Mutations in an antibody Fv against a DUF2187 domain-containing protein

The target was a DUF2187 domain-containing protein: MKIGKIEIKEGDKIRFMIGIRIFIGTIKQITEYNDVIVEDLLGNIIAFKPRNAKFIQLLTEEEWNRILERYNQNKK

The starting Fv, numbered sequentially along each chain, was: VH: EVQLLESGGRLVQPGGSLTLSCAASGFTFSNYNMSWLRQAPGKGLEWVSGITTDSKFTYYAASVKGRFTISRDNSKNTLYLQMNSLTADDTAVYYCAKFRQPGTVVDTLDYWGQGTLVTVSS VL: DIQMTQSPSTLSASVGDRVNITCRASQSISDDLAWYQQKPGKAPKFLMYKASTLHTGVPSRFSGSGSGTEFTLTISSLQPDDFATYYCQHYYIFPGTFGQGTKVEIK

Every structure and every judgment of binding here came from a prediction, not a measurement.

The first variant carried light-chain Q27Y in CDR-L1, where Gln27 only grazed target Ile18, Gly19 and Ile20. Predicted affinity increased, and this became the parent. Tyr27 packed against the same residues, suggesting that a ring covered this nonpolar stretch better, although heavy-chain Gly103 lost its backbone hydrogen bond to target Thr31.

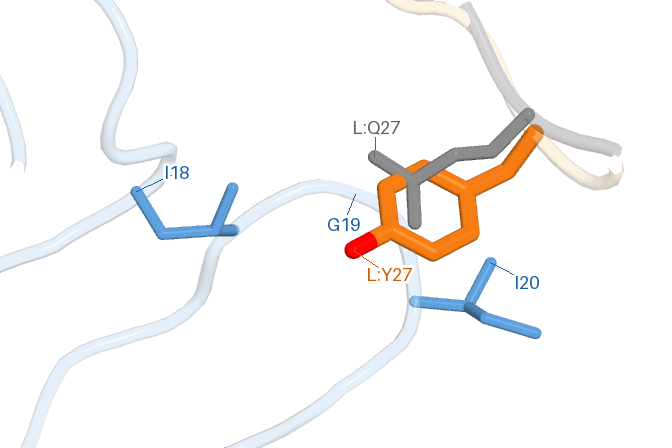
Light-chain Q27Y, with the old side chain gray, the new one orange, and target Ile18, Gly19 and Ile20 blue. Only one of the repeated predictions is pictured each time, with dashes for its possible hydrogen bonds; the text counts only contacts that most of the models share.

Heavy-chain F57Y altered a CDR-H2 ring that rested on target Lys28 and Gln29. It scored about level with the parent and was not kept. Tyr57 retained that packing, reached target Ile37 and hydrogen-bonded to the Lys28 backbone, without evident benefit.

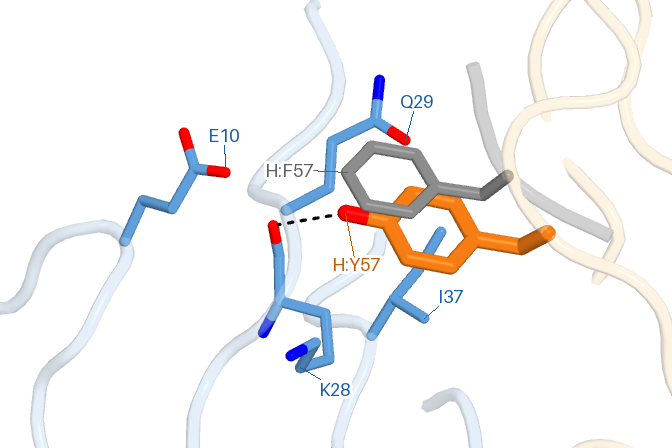
Heavy-chain F57Y with target Glu10, Lys28, Gln29 and Ile37.

Light-chain D32Y replaced a CDR-L1 aspartate in faint contact with target Asn52. The calculation strongly disfavored it. No reliable pose emerged, so contacts could not explain the result; the ring may have been too bulky, or the negative charge useful near target Arg51.

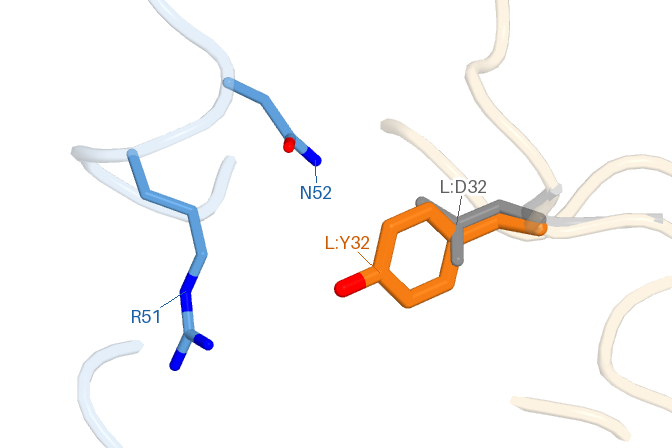
Light-chain D32Y laid onto the parent's pose, with target Arg51 and Asn52.

Light-chain Y27E exchanged the ring lying on target Ile18, Gly19 and Ile20 for an acid. This variant scored below the parent, so Tyr27 stayed. Glu27 formed a salt bridge with target Arg21, and the heavy-chain Gly103 hydrogen bond returned, but these apparently did not repay the lost packing.

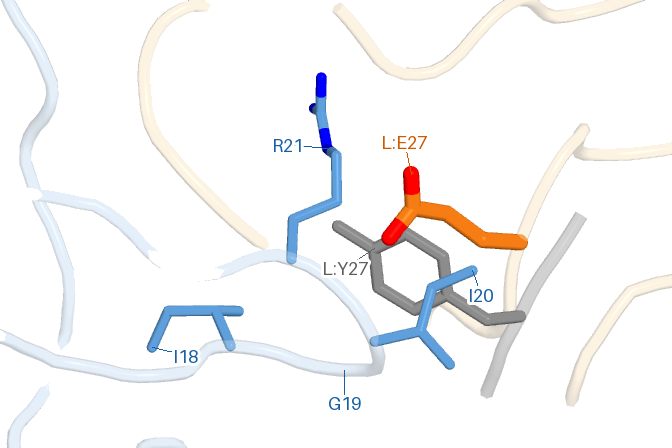
Light-chain Y27E with target Ile18, Gly19, Ile20 and Arg21.

The next variant combined heavy-chain F57Y and G103Y with light-chain I93Y. Phe57 had lain on target Lys28 and Gln29, Gly103 had brushed target Thr31, Tyr33 and Asp35, and Ile93 had packed against target Ile18, Phe23 and Ile46. Predicted affinity hardly moved, and the parent stood. Tyr57 again bonded to the target Lys28 backbone, Tyr103 met target Tyr33, and Tyr93 kept target Ile18 while trading Phe23 and Ile46 for Phe48. The mutations may have been individually neutral or may have offset one another.

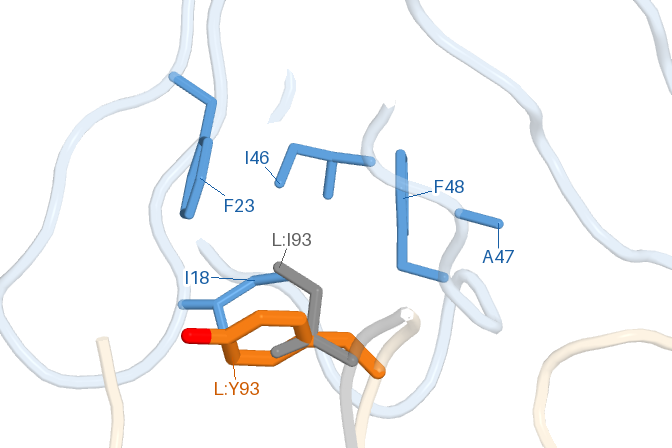
Light-chain I93Y with target Ile18, Phe23, Ile46 and Phe48.

Heavy-chain T104S, V105F and V106L came together in CDR-H3. Thr104 had skimmed target Tyr33 and Asp35, the Val105 backbone had bonded to Asp35, and Val106 had rested on target Ala47, Phe48 and Lys49. The set was favored by the calculation and carried forward. Ser104 packed against target Tyr33, Phe105 lost the backbone bond but reached target Ile45, and Leu106 added target Asp35, while contacts around CDR-H2 rearranged. The larger hydrophobic side chains plausibly filled the interface better, though no single mutation could be credited.

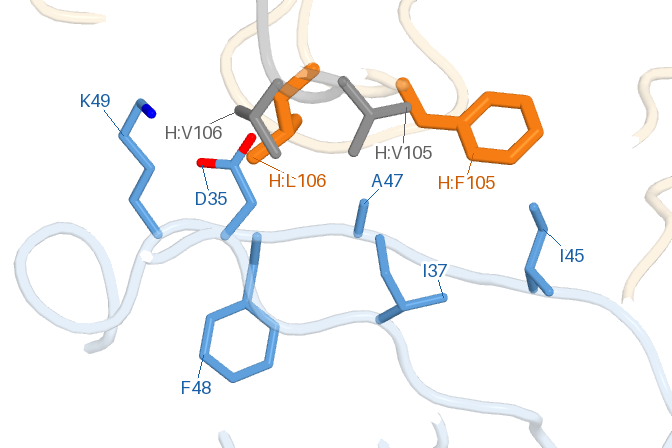
Heavy-chain V106L and V105F with target Asp35, Ile45, Ala47, Phe48 and Lys49.

Heavy-chain T52S removed a methyl group from a CDR-H2 residue with no lasting target contact. It was expected to help, and the variant became the parent. Ser52 made no stable contact either, while heavy-chain Phe57 regained target Gln29 and heavy-chain Leu106 lost target Lys49. These shifts did not clearly explain the gain, which may have come from loop shape.

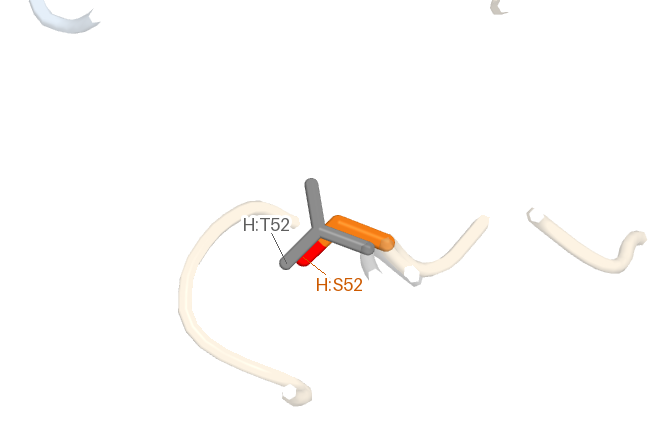
Heavy-chain T52S, with no target residue near enough to draw.

Heavy-chain G103V was combined with light-chain Y92Q and I93Q. Gly103 had only grazed target Thr31 and Tyr33. In CDR-L3, Tyr92 had packed against target Ile18 and Asn52 and bonded to the Asn52 backbone, and Ile93 had covered target Ile18, Phe23 and Ile46. Predicted affinity decreased sharply. Val103 scarcely reached the target, Gln92 kept only its packing on Asn52, and Gln93 made glancing contacts. Polar side chains probably suited this hydrophobic patch poorly, but CDR-H3 also lost contacts with target Tyr33, so the cause was not isolated.

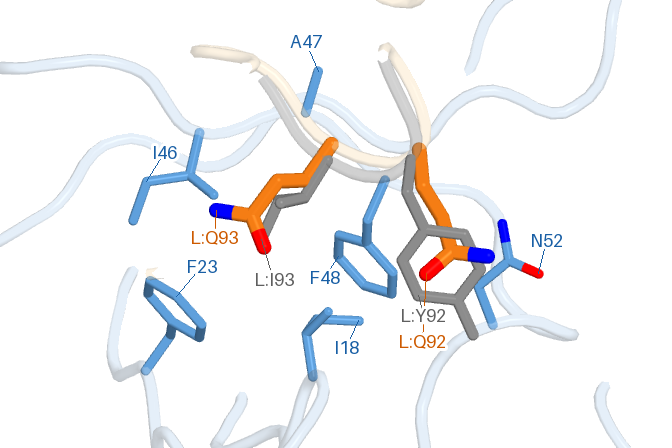
Light-chain I93Q and Y92Q with target Ile18, Phe23, Ile46 and Asn52.

Light-chain Y92P and I93V changed the same CDR-L3 pair, this time with heavy-chain Y59K, whose tyrosine had leaned on target Asn44. The variant scored far below the parent. Pro92 retained only target Asn52 and Val93 only target Ile18. Lys59 bonded to the target Ile45 backbone, but heavy-chain Thr58 and Tyr60 lost their backbone hydrogen bonds. Both the thinner packing and the disturbed bonding could have contributed.

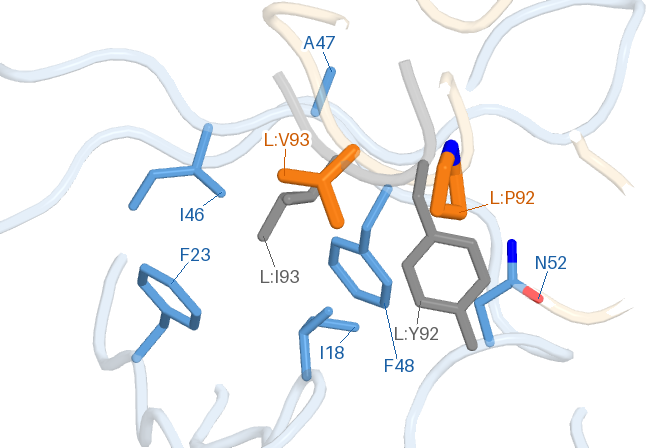
Light-chain Y92P and I93V with target Ile18, Phe23, Ile46 and Asn52.

Heavy-chain L106G removed the side chain lying against target Asp35, Ala47 and Phe48. The result was expected to be a weaker binder and was dropped. Gly106 made a backbone hydrogen bond to target Lys49 but none of the former packing, suggesting that the leucine's bulk mattered, although glycine may also have loosened the loop.

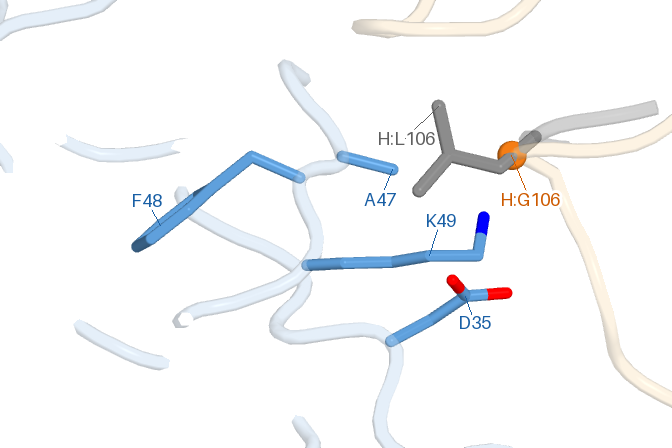
Heavy-chain L106G with target Asp35, Ala47, Phe48 and Lys49.

Another variant joined heavy-chain Q101V to light-chain I93E and F94L. Gln101 had touched target Tyr33, Ile93 had occupied the hydrophobic patch, and Phe94 had packed against target Ile45 and Ala47, pairing its backbone with that of Ala47. These mutations were expected to hurt greatly. The complex could not be modelled with confidence; placing a charge against the nonpolar patch was one possible cause among the changes.

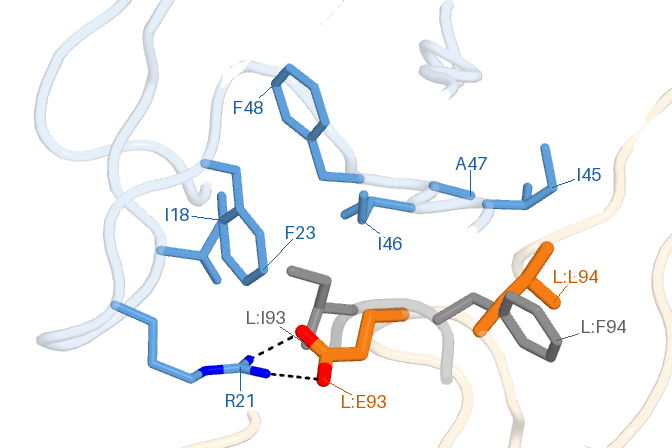
Light-chain I93E and F94L with target Ile18, Phe23, Ile45, Ile46 and Ala47.

Light-chain F94Y added a hydroxyl to the ring on target Ile45 and Ala47. The calculation showed no real preference, and Phe94 stayed. Tyr94 preserved both the packing and the backbone bond, so the hydroxyl seemed merely tolerated.

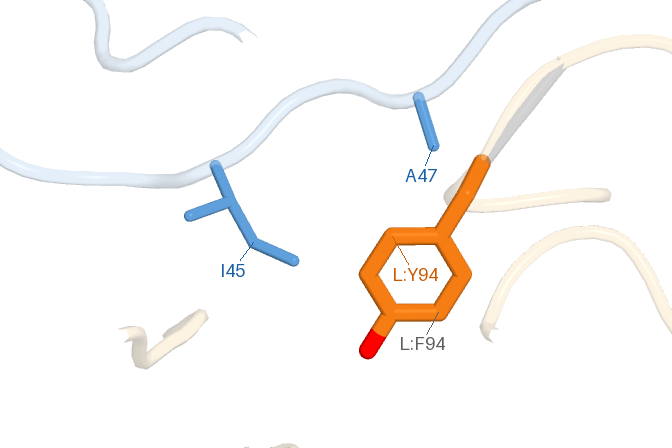
Light-chain F94Y with target Ile45 and Ala47.

Light-chain Y27L and D32K were then tried together with F94Y. In this parent, Tyr27 lay on target Gly19 and Lys54, Asp32 brushed target Asn52, and Phe94 sat as before. The combination was heavily disfavored by the calculation. Leu27 kept only Gly19, Lys32 came close to the like charge of target Arg51, and Tyr94 held its contacts. Since F94Y alone had been neutral, charge repulsion and loss of the Tyr27 ring were the likelier causes.

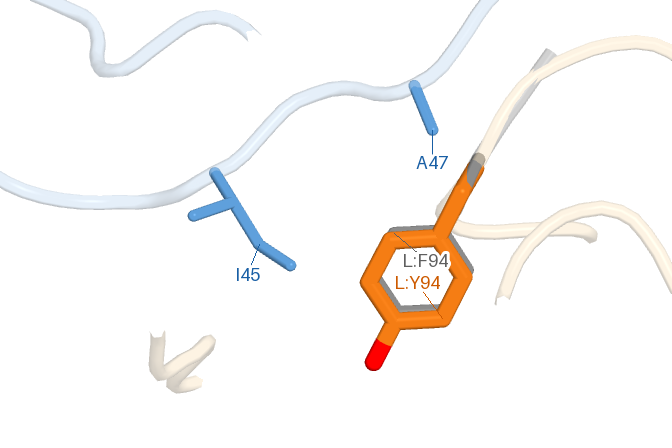
Light-chain F94Y in the combined variant, with target Ile45 and Ala47.

Heavy-chain T58S trimmed a residue whose backbone paired with that of target Ile45. Predicted affinity was essentially unchanged, and the parent was retained. Ser58 lost that bond and only skirted target Gly43, Asn44 and Ile45, but heavy-chain Tyr59 gained packing on Ile45, perhaps compensating.

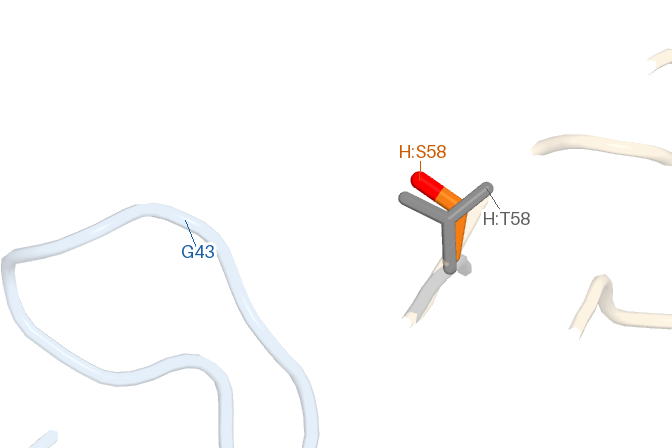
Heavy-chain T58S with target Gly43.

Light-chain F94I put a branched aliphatic side chain in place of the ring on target Ile45 and Ala47. It scored far below the parent. Ile94 kept its packing and backbone bond with Ala47 but lost Ile45, as did heavy-chain Phe57 and Thr58. Given that tyrosine had been tolerated, an aromatic ring here probably helped seat both chains around target Ile45.

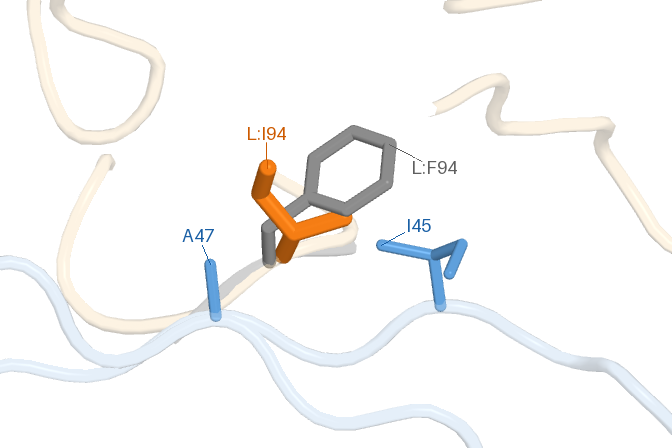
Light-chain F94I with target Ile45 and Ala47.

The best design carried light-chain Q27Y and heavy-chain T52S, T104S, V105F and V106L, and was expected to be a much stronger binder than the starting Fv: VH: EVQLLESGGRLVQPGGSLTLSCAASGFTFSNYNMSWLRQAPGKGLEWVSGISTDSKFTYYAASVKGRFTISRDNSKNTLYLQMNSLTADDTAVYYCAKFRQPGSFLDTLDYWGQGTLVTVSS VL: DIQMTQSPSTLSASVGDRVNITCRASYSISDDLAWYQQKPGKAPKFLMYKASTLHTGVPSRFSGSGSGTEFTLTISSLQPDDFATYYCQHYYIFPGTFGQGTKVEIK

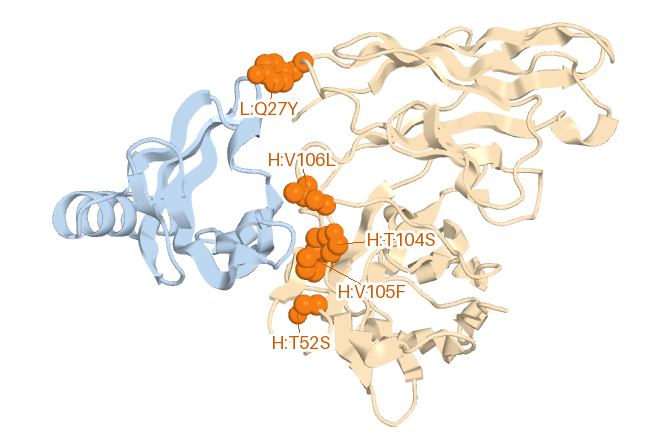
The final complex, with the target pale blue, the binder pale orange and the mutated side chains as orange spheres.

Overall, the predictions favored hydrophobic coverage of target Ile18, Phe23 and the strand from Ile45 to Phe48, supported by backbone hydrogen bonds. On the light chain, they favored tyrosine at 27 and an aromatic ring at 94. They also supported keeping Tyr92 and a large, mostly nonpolar residue at 93, although these positions were changed only in combinations. On the heavy chain, they favored serine at 52 and the Ser104, Phe105 and Leu106 set, with separate evidence for a packing side chain at 106. Extra hydroxyls at heavy-chain 57 or light-chain 94 brought no predicted gain. The calculation argued against glycine at heavy-chain 106 and, on the light chain, against glutamate at 27, isoleucine at 94 and tyrosine at 32. With less certainty, it also disfavored lysine at light-chain 32 and smaller or more polar aliphatic residues at light-chain 92 and 93.